# Nanobody swaps against a Deinococcus RNA-binding protein

The target is an RNA-binding protein, or possibly one domain of it, from an unclassified Deinococcus.

Target sequence: AAAAHGFHDPHHVKPGVGEATRVFLRRRPAHLILRGENHPDTLHLLTLARQSGVPVTTQADLPYLAVATIAGGAE

Starting nanobody (VHH): QVQLVESGGGLVQAGGSLRLSCAASGSISSFSFIGWYRQAPGKQRELVAAIIRGDGIEYADSVKGRFTLSRDNAKNTVYLQMNSLKPEDTAVYYCNVVLRRSYWGQGTQVTVSS

Structure prediction before any mutation:
């Protein structure tokens, strides 16, 4: 699952709405992937990503509603 | 349609406390997300405390142990108790409640003097 969207390491992939939200609380994610842009459960993630300049893509077959990734270096 | 009204901001000395309230005009029991954000002049808005339905309450590291987020279900109101306030907590604080749509309050100013 991690490899399909440029994921390289499970420690850099934070799947789930809760995990993605916690990334935003601690740092800026490298990328936000959503199953859909209009799902109520992920609207806050879209808002956070847009305010922080975090790239957002959608993937309809994503097994989670949201996935955040973090960069492999110091951030 | 839900309206959110924030209150409780003001001027306070460092080390002091404030309690912010966010009153909803309708039920928020079906929320997917409740969050408090803050924005200092010249800075980006940041999330400081959140409730994620099914996942509990989380805090930014900069406020953990000092701020407490809570709800009063009967009053459709969300609170942010802010203790041990520091000058760097100075900001406009915004309440965000997401149901089927995202709703925001107008913001309430918190100013912490040294």
């Amino acid at each position: 699952a991690a490899a399909a969207h440029g994921f390289h390491d499970p420690h850099h992939v934070k799947p789930g709405v809760g995990e993605a939200t916690r990334v935003f609380l601690r740092r800026r994610p490298a990328h936000l992937i959503l199953r859909g842009e209009n799902h109520p459960d992920t609207l806050h993630l879209l808002t956070l990503a847009r305010q922080s300049g975090v790239p957002v893509t959608t993937q309809a077959d994503l097994p989670y509603l949201a996935v955040a990734t973090i960069a492999g270096g110091a951030e | 349609q839900v309206q959110l009204v924030e209150s409780g901001g003001g001027l306070v000395q460092a080390g002091g406390s404030l309690r912010l309230s966010c009153a909803a005009s309708g039920s928020i029991s079906s929320f997917s997300f409740i969050g408090w954000y803050r924005q200092a002049p010249g800075k980006q808005r940041e999330l400081v405390a959140a409730i994620i339905r099914g996942d509990g309450i989380e805090y930014a590291d900069s406020v953990k142990g000092r701020f407490t987020l809570s709800r009063d279900n009967a009053k459709n109101t969300v609170y942010l108790q802010m203790n041990s306030l520091k000058p760097e907590d100075t900001a406009v604080y915004y309440c965000n409640v997401v149901l089927r749509r995202s709703y925001w309050g107008q913001g309430t100013q918190v100013t912490v003097s040294s």

The site spans two largely helical stretches of the target, Gly16 to Arg26 and Pro40 to Ser52, which mix hydrophobic, polar and charged residues. Numbering is sequential along each chain and follows no antibody scheme. All structures here are predicted, and every effect is computed from the modelled interface rather than measured. The starting nanobody has no reliable placement on the target.

## 1. Ser32 to Met

For Ser32 to Met in CDR1, the predicted change in binding is essentially none. A small hydroxyl side chain becomes a long, nonpolar one, but neither version docks convincingly, so there are no contacts to compare. The starting sequence stays.

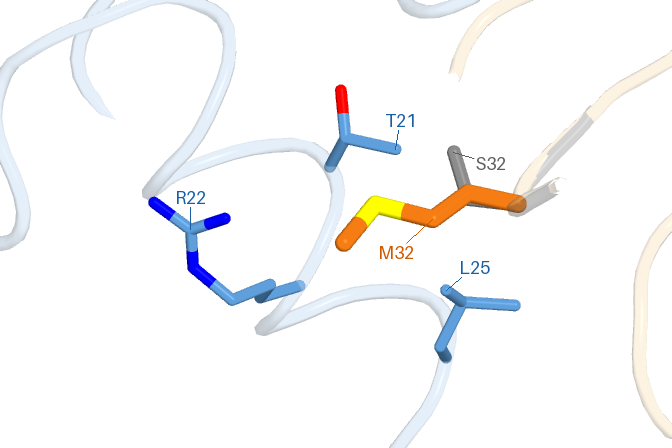
Ser32 to Met near target Thr21, Arg22 and Leu25, with the old side chain overlaid in gray, the new one orange and target residues blue. Only one of the repeated predictions is pictured each time, with dashes for its possible hydrogen bonds; the text goes by what most predictions agree on, which may be fewer bonds.

## 2. Phe33 to Leu, Glu58 to Tyr

With Phe33 to Leu and Glu58 to Tyr, the binder is predicted to bind less tightly than the start. CDR1 loses an aromatic ring, while CDR2 gains one in place of a negative charge. The pose remains uncertain, so contacts cannot explain the decline.

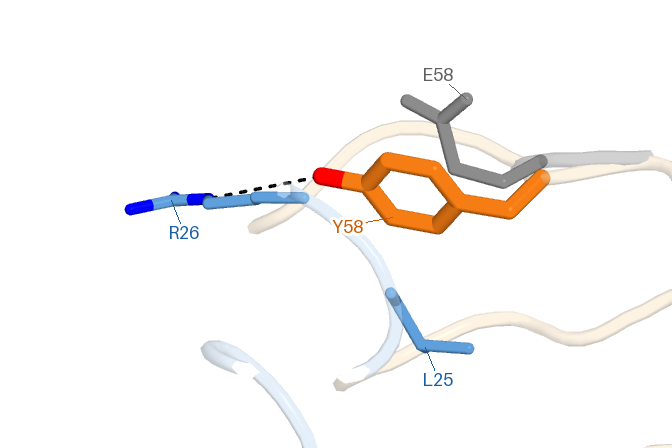
Glu58 to Tyr, overlaid near target Leu25 and Arg26.

## 3. Asn96 to Thr, Arg100 to Ile, Ser102 to Tyr

The variant with Asn96 to Thr, Arg100 to Ile and Ser102 to Tyr is expected to bind worse than the start. CDR3 sheds a positive charge and gains hydrophobic bulk without finding a definite seat on the target. None of the swaps is kept.

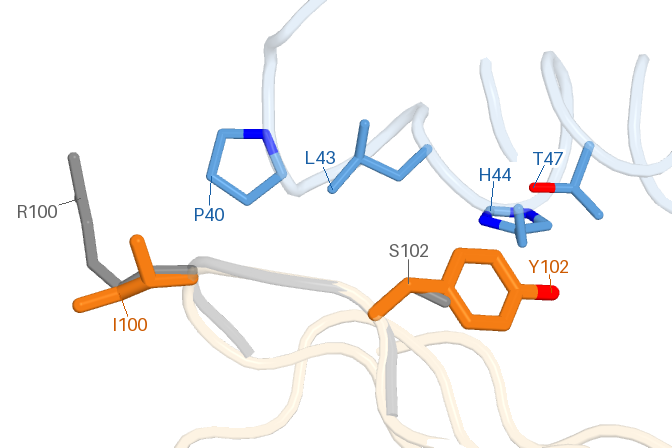
Ser102 to Tyr and Arg100 to Ile near target Pro40, Leu43, His44 and Thr47.

## 4. Phe33 to Leu, Asp55 to Pro

For Phe33 to Leu with Asp55 to Pro, the computed change is a decrease in binding. Proline removes a charge and restricts the CDR2 backbone, but with no dependable pose its effect cannot be separated from that of the lost CDR1 ring.

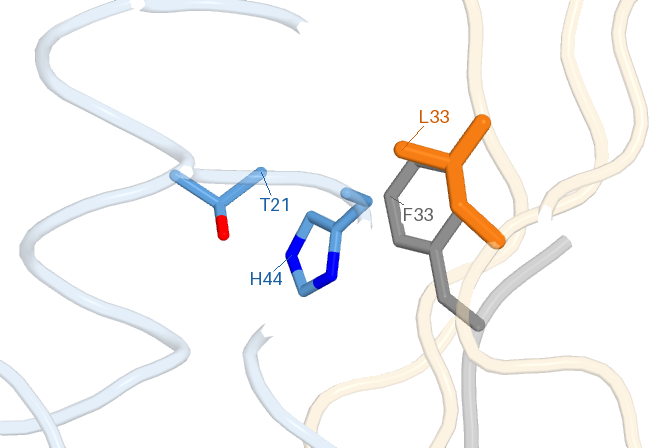
Phe33 to Leu near target Thr21 and His44.

## 5. Leu99 to Tyr

With Leu99 to Tyr, the modelled binder appears to hold the target less tightly. A larger, more polar side chain in CDR3 leaves the docking unresolved, with no contacts to supply a reason. The start is still the best design so far.

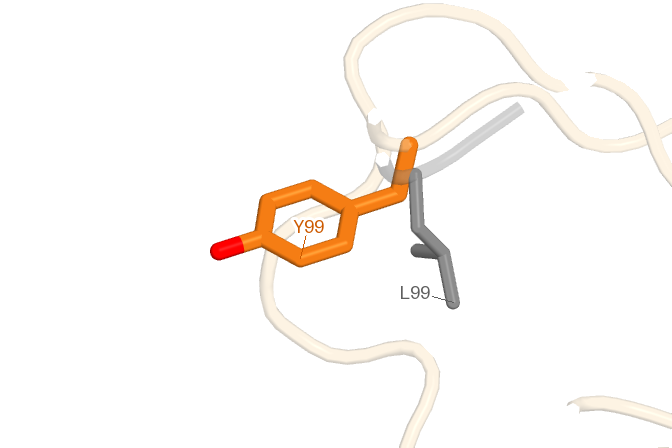
Leu99 to Tyr, overlaid, with no target residue near enough to draw.

## 6. Ser102 to Asn

The Ser102 to Asn variant is predicted to bind far better than the start and becomes the best design so far. The nanobody now takes a well-defined pose, with Asn102 of CDR3 grazing target Leu43 and Thr47. An amide reaches farther than serine's hydroxyl, but such light contact hardly explains so large a gain. An effect on the shape of CDR3 is one possibility.

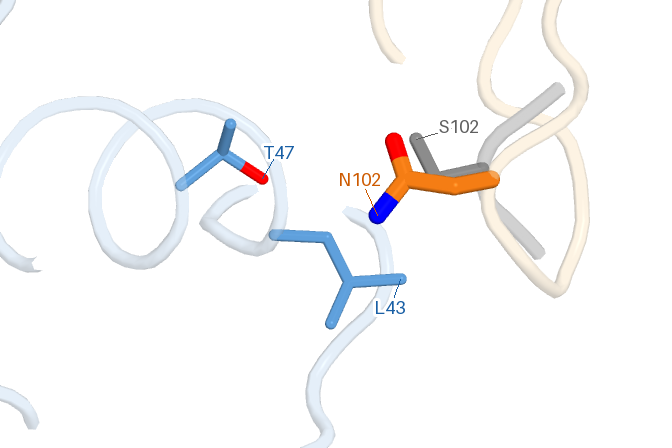
Ser102 to Asn near target Leu43 and Thr47.

## 7. Gly54 to Arg, Asp55 to His, Arg101 to Gly

For Gly54 to Arg, Asp55 to His and Arg101 to Gly, predicted binding increases over the best design so far. In CDR2, Arg54 forms a salt bridge with target Asp41, where glycine had no lasting contact. Position 55 gives up its salt bridge with target Arg22 and rests against target Gly18, whose lack of a side chain may leave room for a ring. In CDR3, Gly101 loses only arginine's faint contact with target Leu43. All three swaps carry forward and share the credit.

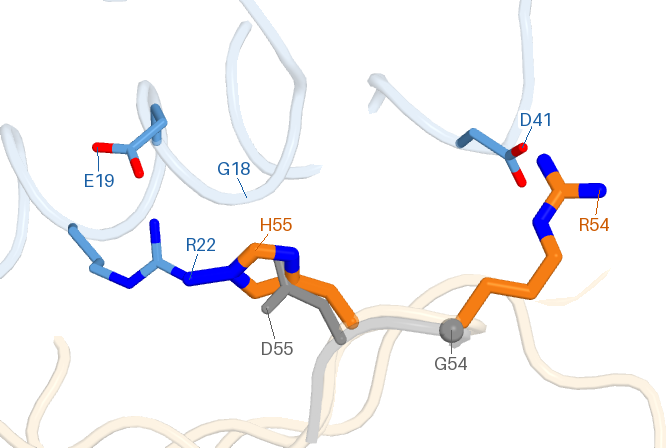
Asp55 to His and Gly54 to Arg near target Gly18, Glu19, Arg22 and Asp41.

## 8. Phe33 to Leu, Glu58 to Thr, Tyr59 to Phe

With Phe33 to Leu, Glu58 to Thr and Tyr59 to Phe, the binder is modelled to bind less tightly, and in a different pose. Leu33 still meets target His44. In CDR2, Glu58 had lain against target Arg22 and Leu25, pairing its charge with the arginine; Thr58 instead contacts and hydrogen-bonds to target Gln51. Phe59 loses tyrosine's light touch on target Leu25. The missing salt bridge may help explain the shift, though no swap is isolated.

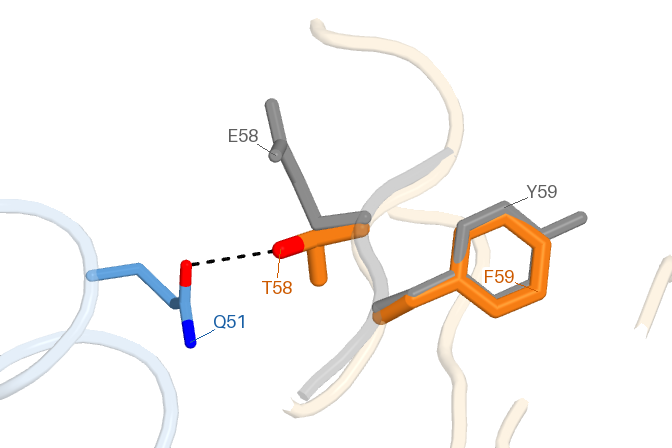
Glu58 to Thr and Tyr59 to Phe, overlaid near target Gln51.

## 9. Phe33 to His, Val98 to Met, Asn102 to Trp

The variant with Phe33 to His, Val98 to Met and Asn102 to Trp is expected to bind far worse and has no reliable pose. In the best design so far, Phe33 sits against target His44, Val98 against target Pro40 and Leu43, and Asn102 beside target Leu43 and Thr47. The larger CDR3 side chains may crowd this patch, or the more polar ring at 33 may fit poorly.

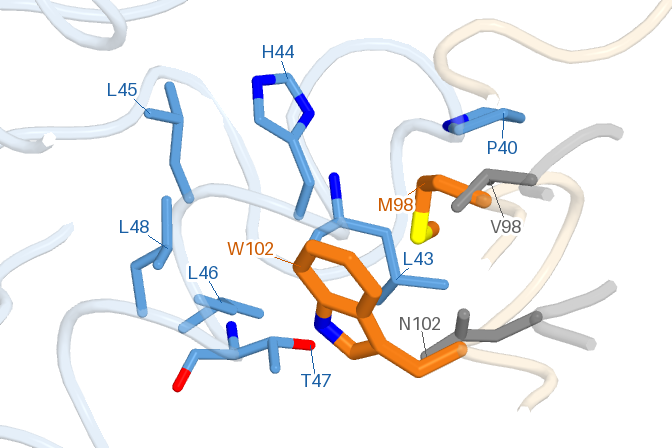
Val98 to Met and Asn102 to Trp, laid onto the earlier pose near target Pro40, Leu43, His44 and Thr47.

## 10. Ser32 to Asn, Arg54 to Gly, Ile57 to Thr

For Ser32 to Asn, Arg54 to Gly and Ile57 to Thr, computed binding rises, and all three are kept. Like serine, Asn32 lies against target Pro40 and hydrogen-bonds to target Asp41, though it no longer packs against the aspartate. Restoring Gly54 removes a salt bridge to that same aspartate, which suggests the bridge is dispensable. Position 57 in CDR2 has no persistent target contact either way. The contacts do not account for the gain.

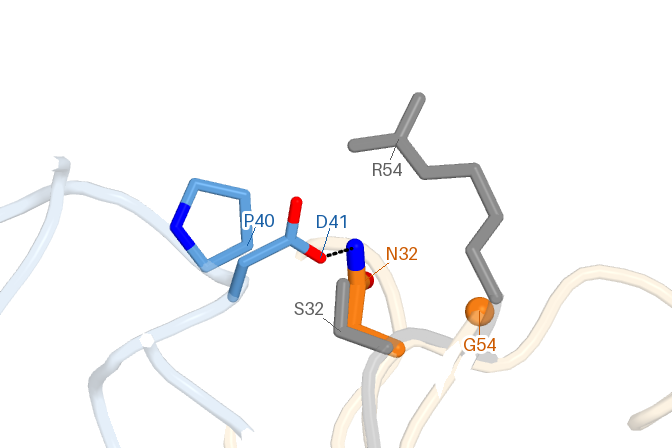
Ser32 to Asn and Arg54 to Gly near target Pro40 and Asp41.

## 11. Phe33 to Tyr

With Phe33 to Tyr, the binder is predicted to bind far less tightly. Tyrosine keeps the contact with target His44 and adds packing and a hydrogen bond to target Thr47, but the pose changes. The only chemical difference is a hydroxyl, which the earlier arrangement may be unable to accommodate. A new hydrogen bond need not mean a better interface.

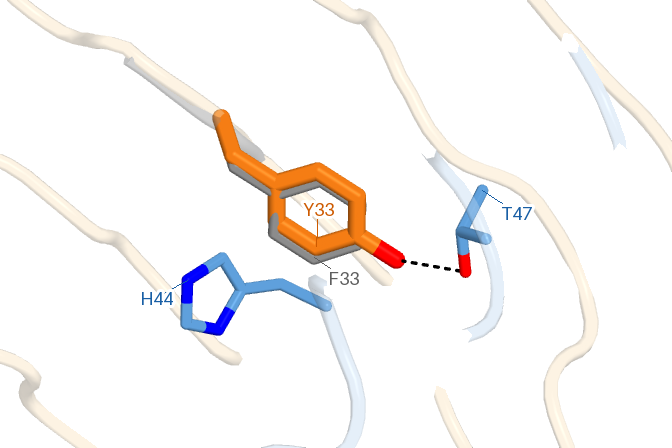
Phe33 to Tyr, overlaid near target His44 and Thr47.

## 12. Asn32 to Asp, Phe33 to Thr

The variant with Asn32 to Asp and Phe33 to Thr is computed to bind far worse and no longer docks convincingly. Aspartate cannot donate asparagine's side-chain hydrogen bond and would put a like charge beside target Asp41. Threonine offers target His44 much less surface than a phenyl ring. Either could contribute.

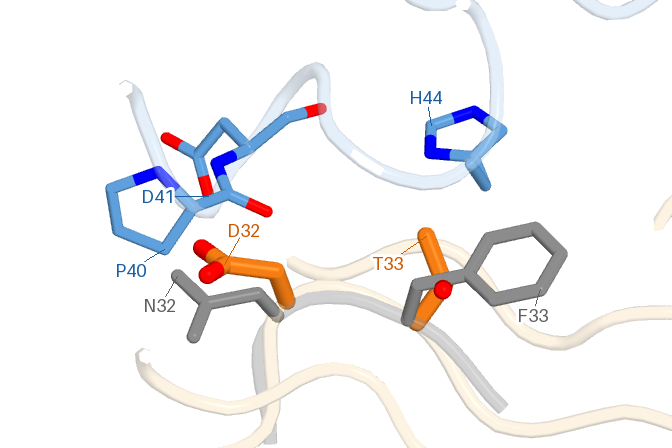
Asn32 to Asp and Phe33 to Thr, laid onto the earlier pose near target Pro40, Asp41 and His44.

## 13. His55 to Tyr, Leu99 to Ile

For His55 to Tyr with Leu99 to Ile, the predicted change is an increase in binding, making this the best design so far. Tyr55 covers target Val17 and Gly18, as histidine did, and its larger ring may suit that surface better. In CDR3, Ile99 loses leucine's marginal contact with target Pro40. Its branching could influence the loop, so the gain belongs to the pair.

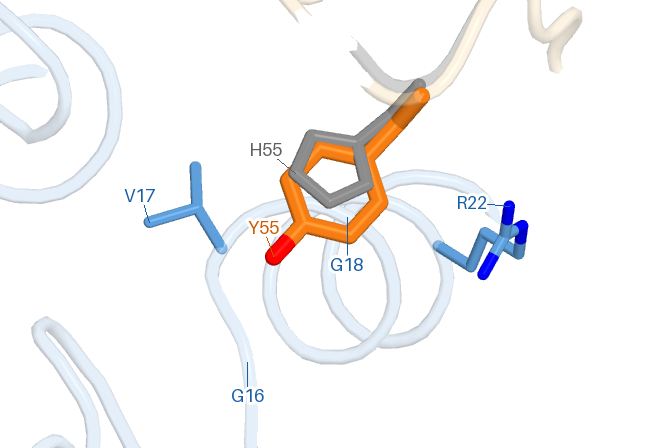
His55 to Tyr near target Gly16, Val17, Gly18 and Arg22.

## 14. Phe33 to Tyr, Arg53 to Ser, Arg100 to Ser

With Phe33 to Tyr, Arg53 to Ser and Arg100 to Ser, the modelled binder holds far less tightly and loses its defined pose. Serine cannot replace the salt bridge from Arg53 in CDR2 to target Asp41, while Arg100 had only brushed target Pro40 and Leu43. Tyr33 alone was already very costly, so the value of either arginine remains unclear.

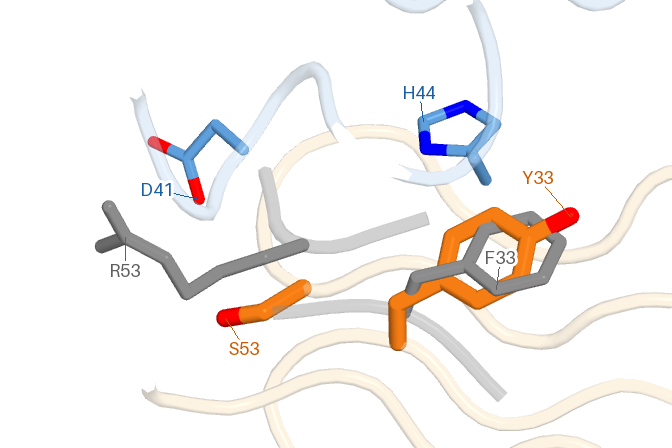
Phe33 to Tyr and Arg53 to Ser, laid onto the earlier pose near target Asp41 and His44.

## 15. Asn32 to Met

The Asn32 to Met variant is expected to bind far worse. Methionine reaches target Val17 and Asp41 but gives up the packing on target Pro40 and the hydrogen bond to the aspartate. That carboxylate probably prefers a polar partner. Methionine made little difference in the starting design, perhaps because there was no settled interface to disturb.

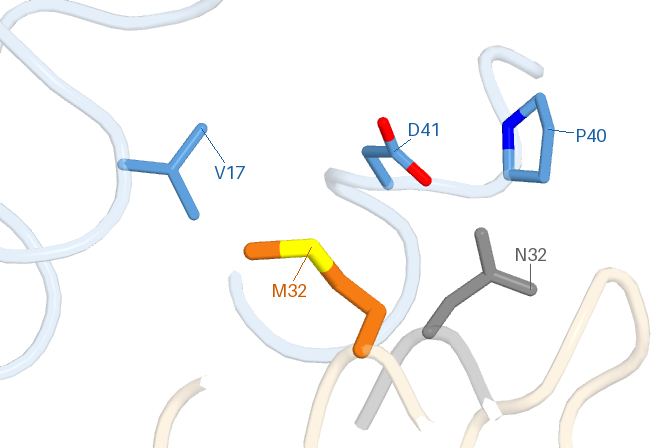
Asn32 to Met near target Val17, Pro40 and Asp41.

## 16. Phe33 to Met

For Phe33 to Met, computed binding falls sharply and the pose becomes uncertain. Methionine is hydrophobic but flexible, and lacks the flat ring that rested on target His44. This single swap suggests that shape matters here as well as hydrophobicity.

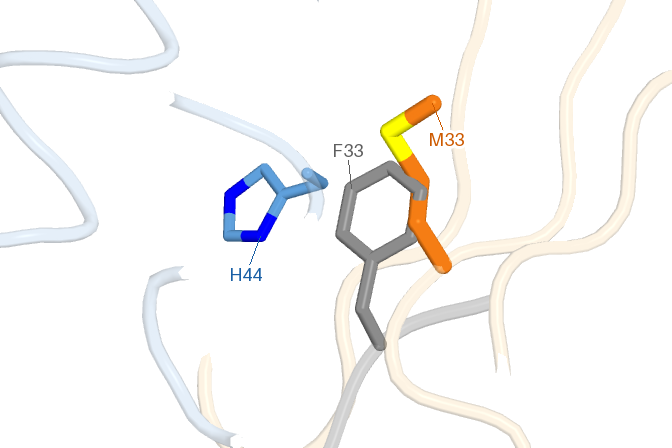
Phe33 to Met near target His44.

## 17. Asn32 to Leu, Phe33 to Met, Tyr55 to Trp

With Asn32 to Leu, Phe33 to Met and Tyr55 to Trp, the binder is predicted to bind far less tightly, with no trustworthy placement. Leucine's side chain cannot hydrogen-bond to target Asp41, and the ring against target His44 is gone again. These losses could mask whatever tryptophan does at target Val17 and Gly18.

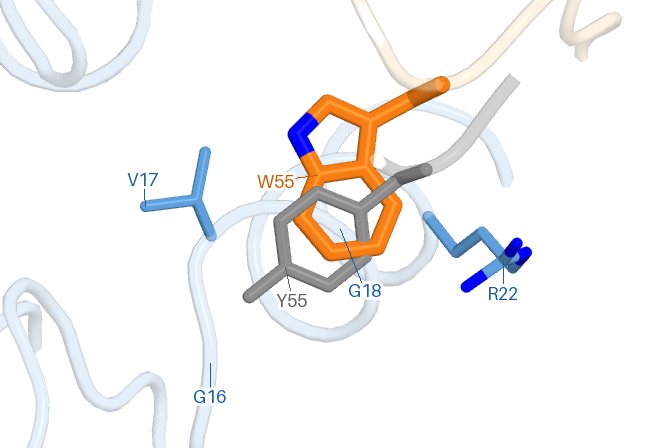
Tyr55 to Trp near target Gly16, Val17, Gly18 and Arg22.

## 18. Asn32 to Ser, Tyr55 to His, Gly101 to Arg

The variant with Asn32 to Ser, Tyr55 to His and Gly101 to Arg is modelled to bind far worse. Position 32 loses target Pro40 and Asp41, position 55 loses target Val17 and Gly18, and position 101 has no stable contact either way. Each incoming residue appeared in an earlier leading design, so their effects seem to depend on the surrounding sequence.

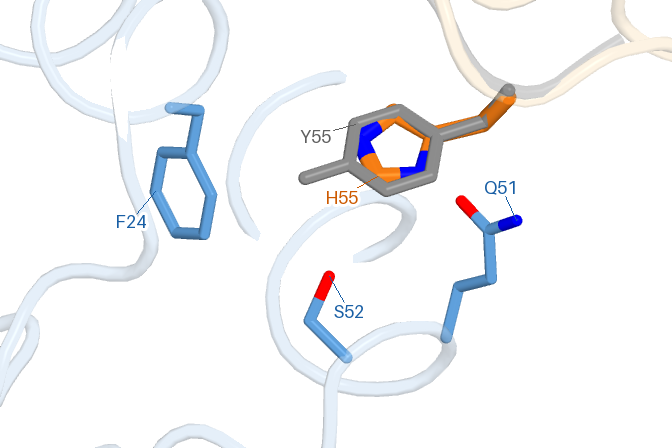
Tyr55 to His, overlaid with target Phe24, Gln51 and Ser52.

## What this target wants from a binder

The best design overall is variant 13, which has a confident modelled interface and is predicted to bind far better than the start. It carries Ser32 to Asn, Asp55 to Tyr, Ile57 to Thr, Leu99 to Ile, Arg101 to Gly and Ser102 to Asn.

Final sequence: QVQLVESGGGLVQAGGSLRLSCAASGSISSFNFIGWYRQAPGKQRELVAAIIRGYGTEYADSVKGRFTLSRDNAKNTVYLQMNSLKPEDTAVYYCNVVIRGNYWGQGTQVTVSS

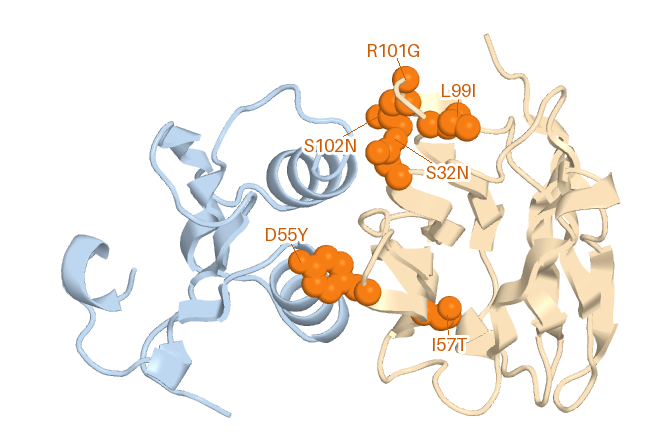
The final complex, with the target pale blue, the binder pale orange and side chains that differ from the start as orange spheres.

In CDR1, the predictions favor a small, neutral hydrogen-bond donor at 32, facing target Pro40 and Asp41, and phenylalanine at 33 against target His44. In CDR2, they favor a ring at 55 over target Val17 and Gly18. They also retain complementary charges, Arg53 for target Asp41 and Glu58 for target Arg22, though none of these CDR2 positions is changed alone. In CDR3, they favor Asn102 despite its light contacts, with compact Val98 against target Leu43.

Other contacts go untested. Binder Ile52 meets target Thr21, framework Tyr37 and Leu47 cover target Leu48, and binder Leu47 also reaches target Leu25. Framework Gln44 and Arg45 hydrogen-bond to target Gln51, while binder Lys64 sits near the like charge of target Arg26.

The predictions argue most directly against tyrosine or methionine at 33 and methionine at 32. With less certainty, they discourage an acid at 32, bulky residues at 98 and 102, and removing the charges at 53 and 58.